Reading replacements in a minibinder

The target is Nucleotide modification associated domain-containing protein.

Target sequence: MADTSNQYNDQIEKCRELFINKMHDYGSAWRILRLPSLTDQIFIKAQRIRGLQKNAEQKIAEDETSEFIGIVNYSVMALIQIEKGVVEQPDLSLEVATQLYDEHVAKTKQLMMDKNHDYGEAWRDMRVSSLTDLILQKLLRVKQIENNSGKTLVSEGIDANYQDIINYAVFALIHLEERKEDKKSIE

Starting binder sequence: SARAAAEAEALFQRMLARSRAEGYGELWFDWLFREDNDRRAGLSSDEIHRLLRVYNDYSRRRRR

In silico complex, binder last:
């Protein structure tokens, strides 16, 4: 039996390392992006994953991993944009951006842990393609909310949808890692 | 100004062409943030800033 919290943390660390590296490369330039701009890129990435999944060859699993890491990071950036609003100039140091990243991940992970306690870990029996479909459904909902310009009156609007997207993407990353480990043990 | 807008649009079109040439199509923004894409893809901080502003407008116009 694998420790879900440790598996989650291992995948988040990969995502976090990339986020920090890109903060070194670009600073907080992404802070000027409007939420729909981020949502559109995440949606295109999820559709790209669906295209990769139609190929039967195992060598594309590395491409899927990279795409899911991007979905996690863009979604955390979206949560930061929801919290702090869009700005006209980059405004965050690496230290502050990393703190915000970690705070949103902690909230998102806690949501996952609460759901697992109440409902079990059904995601372990789900295919990566099914998790991808769930991500796409959440992104379509986000786009609907954005297009109506009105916010849902309840707190589970856009932010709750992005938290679900992050968790589905992390679950997919866990599955892809387990798939890779299973291949190594067969050899 | 009109000149500044034309220059920003030209930059955006160059980056879109680079993304397409590398197989990413309209994922040019994601192309900048990939693990294997070191160093700002040869763009200055000012160029990145202008590019993201153009992308905001382009993304908004593409919506419906």
């Amino acid at each position: 039996m694998a420790d879900t919290s440790n598996q989650y943390n291992d995948q988040i660390e990969k995502c976090r390392e990339l986020f920090i590296n890109k903060m070194h490369d670009y600073g907080s330039a992404w802070r000027i992006l409007r939420l729909p701009s981020l949502t559109d890129q995440i949606f295109i990435k999820a559709q790209r994953i669906r295209g990769l999944q139609k190929n039967a060859e195992q060598k594309i699993a590395e491409d899927e991993t990279s795409e899911f890491i991007g979905i996690v990071n863009y979604s955390v950036m979206a949560l930061i944009q929801i919290e702090k609003g869009v700005v006209e100039q980059p405004d965050l140091s690496l230290e502050v951006a990393t703190q915000l990243y970690d705070e949103h991940v902690a909230k998102t992970k806690q949501l996952m842990m609460d759901k697992n306690h109440d409902y079990g870990e059904a995601w372990r029996d789900m295919r990566v393609s099914s998790l991808t479909d769930l991500i796409l459904q959440k992104l379509l909902r986000v786009k609907q909310i954005e297009n109506n310009s009105g916010k849902t009156l309840v707190s589970e609007g856009i932010d709750a949808n992005y938290q679900d997207i992050i968790n589905y993407a992390v679950f997919a990353l866990i599955h892809l890692e387990e798939r890779k480990e299973d291949k190594k043990s067969i050899e | 100004s009109a000149r500044a807008a034309a220059e920003a649009e030209a930059l955006f079109q160059r980056m879109l062409a680079r993304s397409r040439a590398e197989g990413y199509g309209e994922l040019w923004f994601d192309w900048l943030f990939r693990e294997d894409n070191d160093r700002r893809a040869g763009l200055s901080s000012d160029e990145i800033h202008r590019l993201l502003r153009v992308y905001n407008d382009y993304s908004r116009r593409r919506r419906r």

All structures here are computer models, and all effects on binding are predicted from them rather than measured.

1. Which way does predicted affinity move on changing the binder's tryptophan 28 to phenylalanine and glutamate 35 to alanine? Sharply upward, and this variant becomes the incumbent, the design to beat. Phe28 grazes target Gln41, where Trp28 had no steady contact, while Ala35 gives up packing against target Leu18. Elsewhere, binder Phe29 gains a backbone hydrogen bond to Gln41, but these small shifts hardly explain so large a gain.

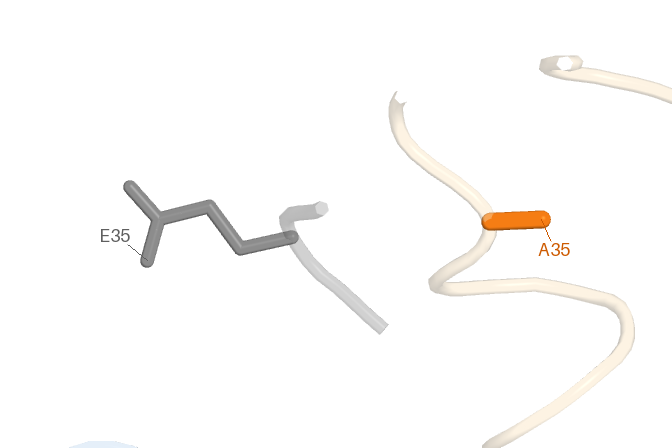
Glutamate 35 to alanine, old side chain gray and new orange, with target residues, blue in other close-ups, too distant to draw. Each close-up shows one of several predicted models, with close polar atoms joined by dashes; some don't hold up in repeat predictions, and the text doesn't count them.

2. Is modelled binding lost with leucine 52 to aspartate and asparagine 56 to tyrosine? Yes, it declines steeply, and the incumbent stays. Leu52 rested against target Ala29, Ile32 and Leu33, while Asn56 hydrogen-bonded to target Ser37 and the backbone of Ile32 and Arg34. The variant cannot be placed reliably, but a charge on that greasy patch and a bulky ring among those bonds are both plausible liabilities.

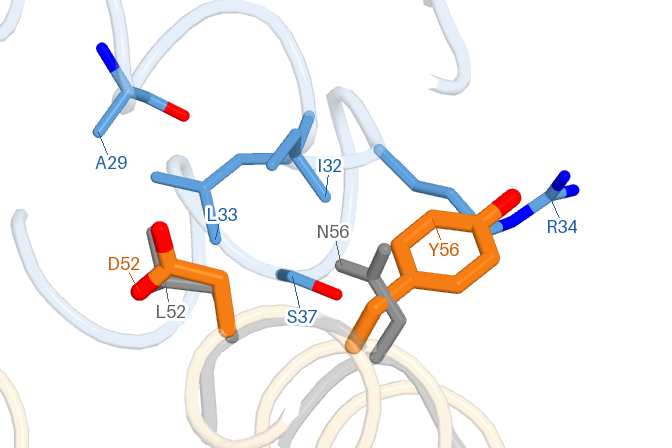
Leucine 52 to aspartate and asparagine 56 to tyrosine, overlaid on the earlier pose by target Ile32, Leu33 and Ser37.

3. What should leucine 32 to tyrosine and arginine 53 to methionine do to target engagement? Much weaker engagement is predicted, so neither is kept. Leu32 only brushed target Tyr26, whereas Tyr32 lies against target Tyr26 and Trp30 and adds hydrogen bonds. Met53 touches target Ile32 but forfeits arginine's salt bridge and hydrogen bond with target Glu88. That loss may outweigh the new contacts, or the larger ring may fit poorly.

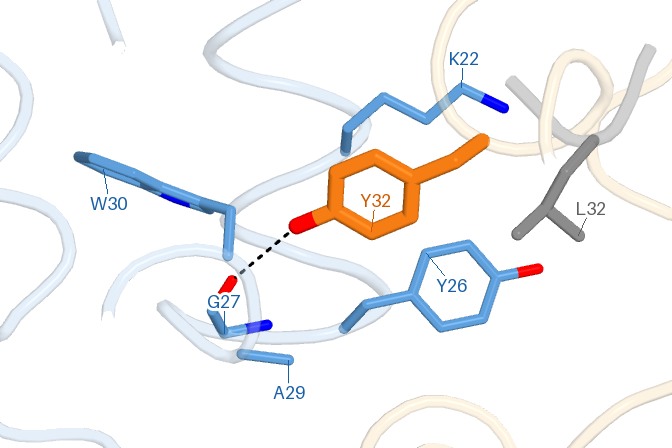
Leucine 32 to tyrosine, with target Lys22, Tyr26, Gly27 and Trp30.

4. Would aspartate 30 to glutamate with phenylalanine 33 to leucine mature affinity? No, the pair badly erodes predicted affinity and is dropped. Asp30 formed a salt bridge with target Lys45 and a hydrogen bond with target Tyr74, and Phe33 leaned on target Tyr26. No dependable pose emerges for the variant. Since glutamate keeps the charge, its extra length or the missing aromatic ring may be responsible.

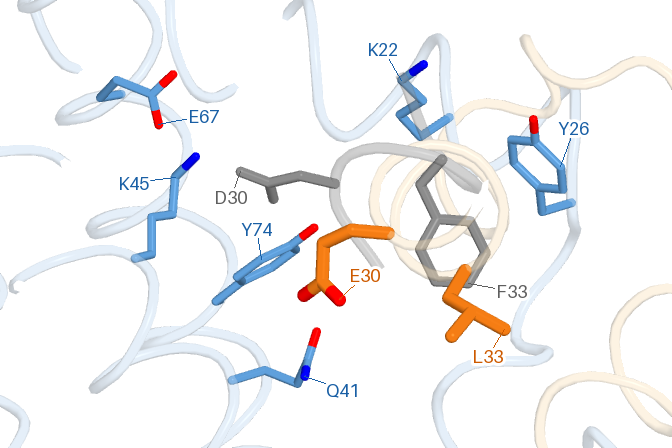
Aspartate 30 to glutamate and phenylalanine 33 to leucine, overlaid on the earlier pose by target Tyr26, Lys45 and Tyr74.

5. Is a variant with phenylalanine 29 to leucine and aspartate 38 to threonine preferred over the incumbent? Yes, it is predicted to bind better and takes over. Leu29 loses target Leu38 but still meets target Leu33, Gln41 and Tyr74, suggesting that a smaller hydrophobic side chain suffices. Thr38 hydrogen-bonds to target Tyr26, which Asp38 scarcely reached. Either replacement could supply the gain.

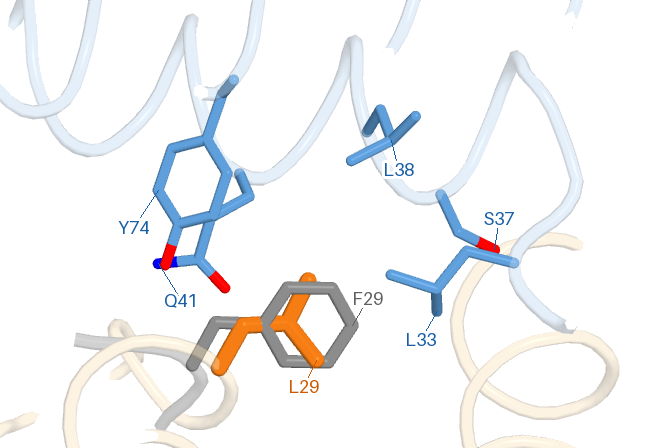
Phenylalanine 29 to leucine, with target Leu33, Leu38, Gln41 and Tyr74.

6. Where does computed affinity go with phenylalanine 28 to asparagine and tyrosine 55 to serine? Far downward, leaving the incumbent in place. Asn28 contacts target Ile44 instead of skimming Gln41, and Ser55 hydrogen-bonds to target Ser37, against which Tyr55 packed. Nearby, binder Leu27 loses its hold on target Ile44 and Lys45. Removing two rings may cost buried surface or loosen the binder's own fold.

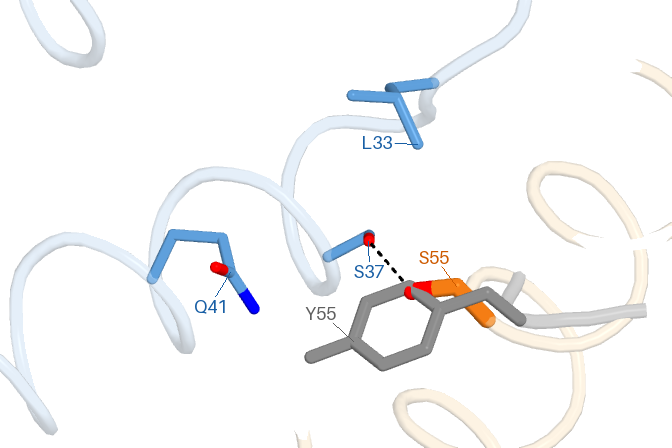
Tyrosine 55 to serine, with target Leu33, Ser37 and Gln41.

7. Does binding suffer with arginine 34 to aspartate and arginine 60 to glutamate? No, predicted binding improves, and both are carried forward. Binder loop position 34 keeps its backbone hydrogen bond to target Tyr26. Arg60 hardly touched the target's Arg34, whereas Glu60 forms a salt bridge with it, as binder Asp57 now does too. Trading like charges for opposite ones probably helps, although Asp34 may also contribute.

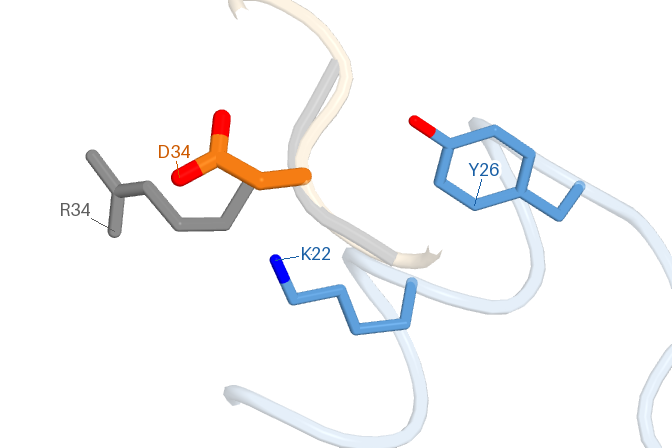
Arginine 34 to aspartate, with target Lys22 and Tyr26.

8. How should engagement respond to aspartate 30 to glutamine and phenylalanine 33 to tryptophan? It is expected to weaken greatly, so the incumbent holds. Neutral Gln30 hydrogen-bonds to target Lys45 but loses the salt bridge and the bonds to target Tyr74. Trp33 retains target Tyr26 and Trp30 while exchanging Leu33 for Tyr74. The missing charge is a likely cost, and the bigger ring may add to it.

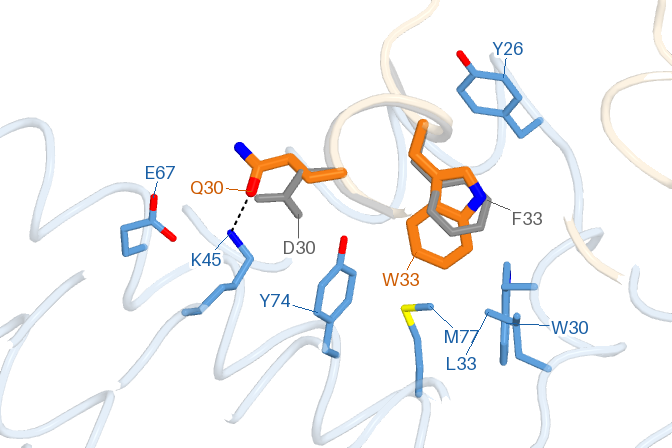
Aspartate 30 to glutamine and phenylalanine 33 to tryptophan, with target Tyr26, Trp30, Lys45 and Tyr74.

9. Do aspartate 34 to leucine and arginine 63 to proline count as affinity maturation? No, computed affinity falls heavily, and both are discarded. Leu34 loses the backbone bond to target Tyr26 and merely skims target Lys22. Arg63 lay along target Pro36 and Lys143 and formed salt bridges with target Asp40 and Glu146. Pro63 keeps none of this and may also disturb the end of the fourth helix.

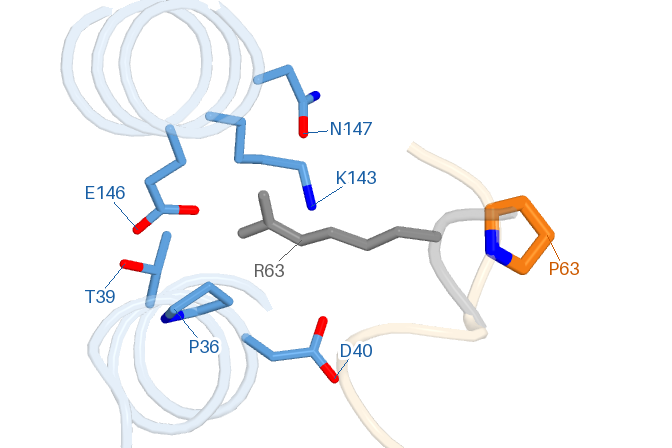
Arginine 63 to proline, with target Pro36, Asp40, Lys143 and Glu146.

10. Would leucine 29 to aspartate plus aspartate 34 to leucine displace the incumbent? No, the incumbent is predicted to bind far better. Its Leu29 sits against target Leu33 and Gln41, and its Asp34 backbone bonds to target Tyr26. The variant's placement is too uncertain to assign contacts. Burying a carboxylate at 29 could be costly, but Leu34 also appeared in the previous variant and may share the blame.

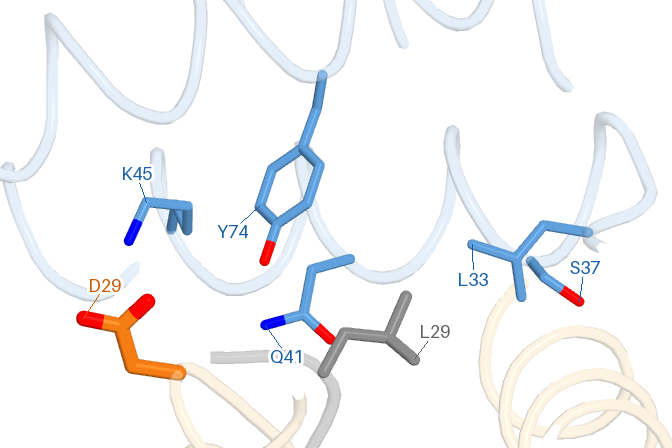
Leucine 29 to aspartate, overlaid on the earlier pose by target Leu33, Gln41 and Tyr74.

11. In which direction do leucine 27 to serine and serine 59 to methionine push predicted affinity? Neither; it stays about level, and the incumbent remains. Ser27 only brushes target Ile44 and Lys45, where leucine packed. Met59 rests on target Ser37 and Asp40, giving up serine's hydrogen bonds to Asp40 and the Pro36 backbone. Both positions may be tolerant, or the effects may cancel.

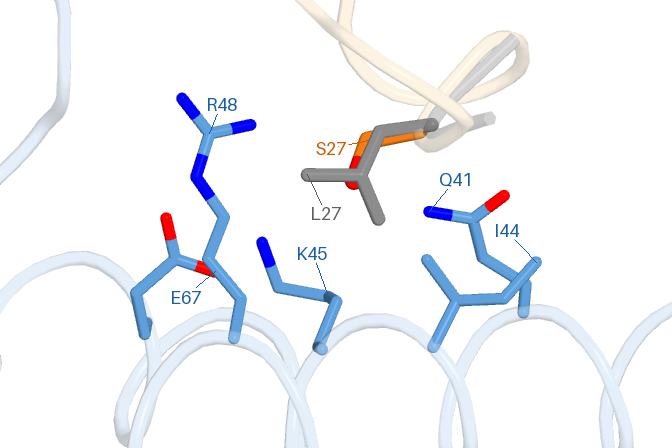
Leucine 27 to serine, with target Gln41, Ile44, Lys45 and Arg48.

12. Is binding lost with phenylalanine 33 to isoleucine and arginine 63 to leucine? Yes, modelled binding declines, and the pair is set aside. Ile33 keeps target Tyr26 and picks up Tyr74 but leaves Trp30 and Leu33. Leu63 still lies against target Pro36 and Lys143 but cannot form salt bridges with Asp40 and Glu146. Hydrophobic contact alone seems an incomplete substitute for the ring, the charge or both.

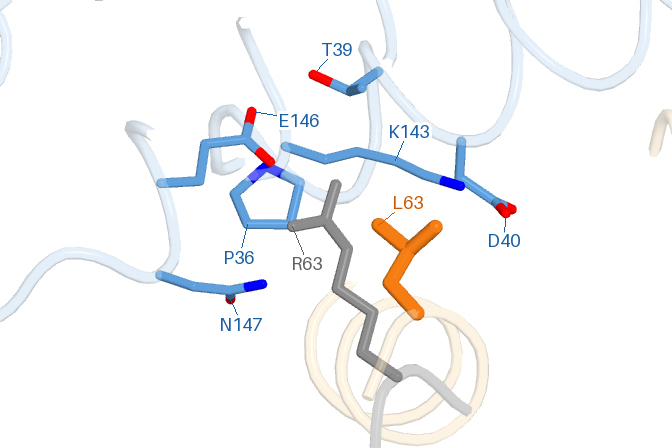
Arginine 63 to leucine, with target Pro36, Asp40, Lys143 and Glu146.

13. What follows for engagement from leucine 27 to arginine and aspartate 30 to threonine? A large drop is predicted, so neither is adopted. Arg27 keeps leucine's contact with target Ile44 and pairs with target Glu67, but approaches the target's positive Arg48. Thr30 reduces the salt bridge with target Lys45 to a hydrogen bond and loses target Tyr74. Repulsion may contribute, though the result echoes the earlier replacements of Asp30.

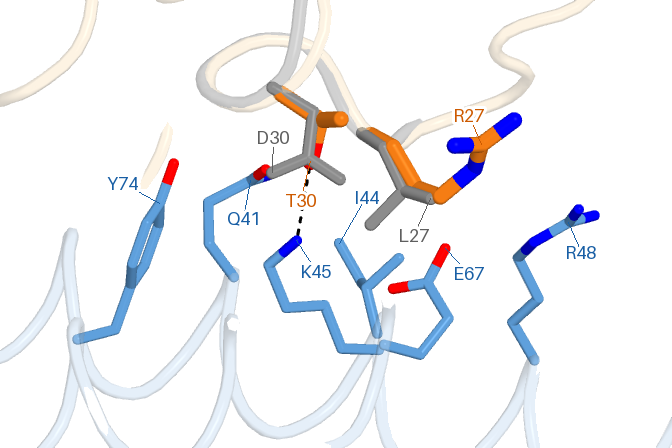
Leucine 27 to arginine and aspartate 30 to threonine, with target Lys45, Arg48, Glu67 and Tyr74.

14. Is affinity matured by aspartate 36 to glutamate and serine 45 to leucine? No, predicted affinity is essentially flat, and the incumbent stands. Neither acid at 36 touches the target steadily. Leu45 reaches target Tyr26, where serine had no stable contact, but this extra packing may be too peripheral to matter.

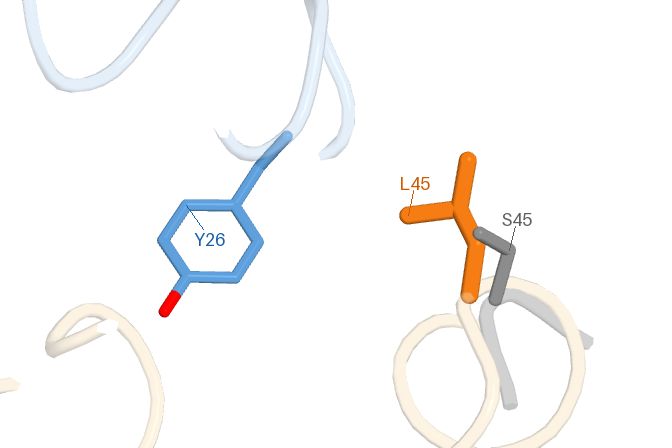
Serine 45 to leucine, with target Tyr26.

15. Would alanine 10 to glutamate with alanine 35 to proline be preferred over the incumbent? No; neither design is predicted to bind appreciably better, so the incumbent is retained. Position 10 makes no lasting target contact either way. Pro35 keeps alanine's contact with target Asp25 and packs against target Tyr26, perhaps offsetting the lost backbone hydrogen bond to that residue.

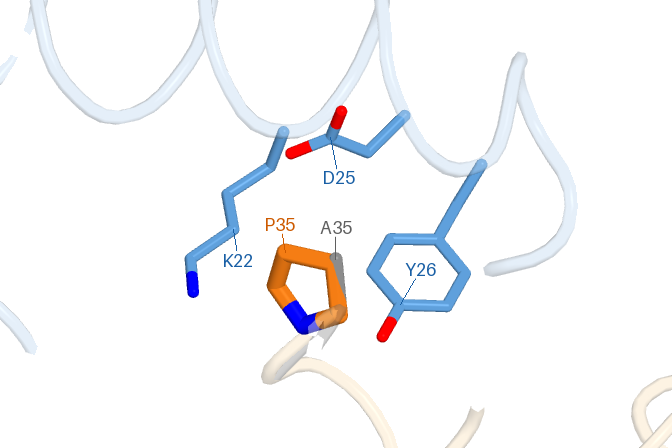
Alanine 35 to proline, with target Lys22, Asp25 and Tyr26.

The best design overall is variant 7, which carries Phe28, Leu29, Asp34, Ala35, Thr38 and Glu60. Its interface is modelled with confidence, and it is predicted to bind far better than the start.

Final binder sequence: SARAAAEAEALFQRMLARSRAEGYGELFLDWLFDADNTRRAGLSSDEIHRLLRVYNDYSERRRR

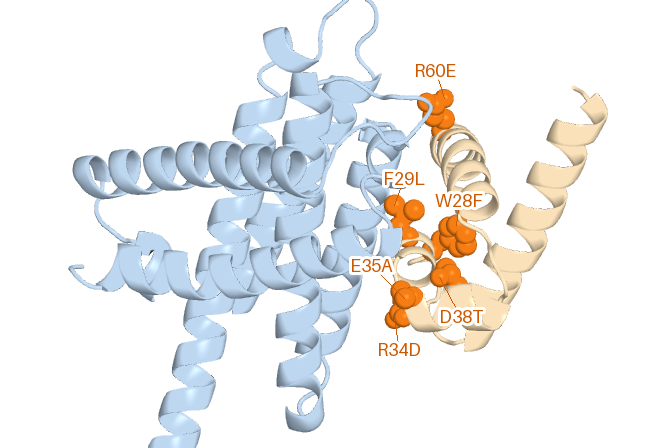
The final complex, target pale blue and binder pale orange, with side chains that differ from the start as orange spheres.

What does this target want from a binder? Because replacements came in pairs, each position's preference is an inference. On the binder's second helix, the predictions favor a hydrophobic residue at 29 against target Leu33, aspartate at 30 for target Lys45 and Tyr74, and phenylalanine at 33 against target Tyr26 and Trp30. Binder Thr38 offers Tyr26 a hydrogen bond.

On the fourth helix, they favor Leu52 on the target's hydrophobic patch, Tyr55 and Asn56 by target Ser37, and complementary charges: Arg53 for target Glu88, Glu60 for target Arg34, and Arg63 for target Asp40 and Glu146. They argue against acids at 29 or 52, lengthening or neutralizing Asp30, replacing Phe33, leucine at 34, removing both rings at 28 and 55, and giving up either salt-bridging arginine.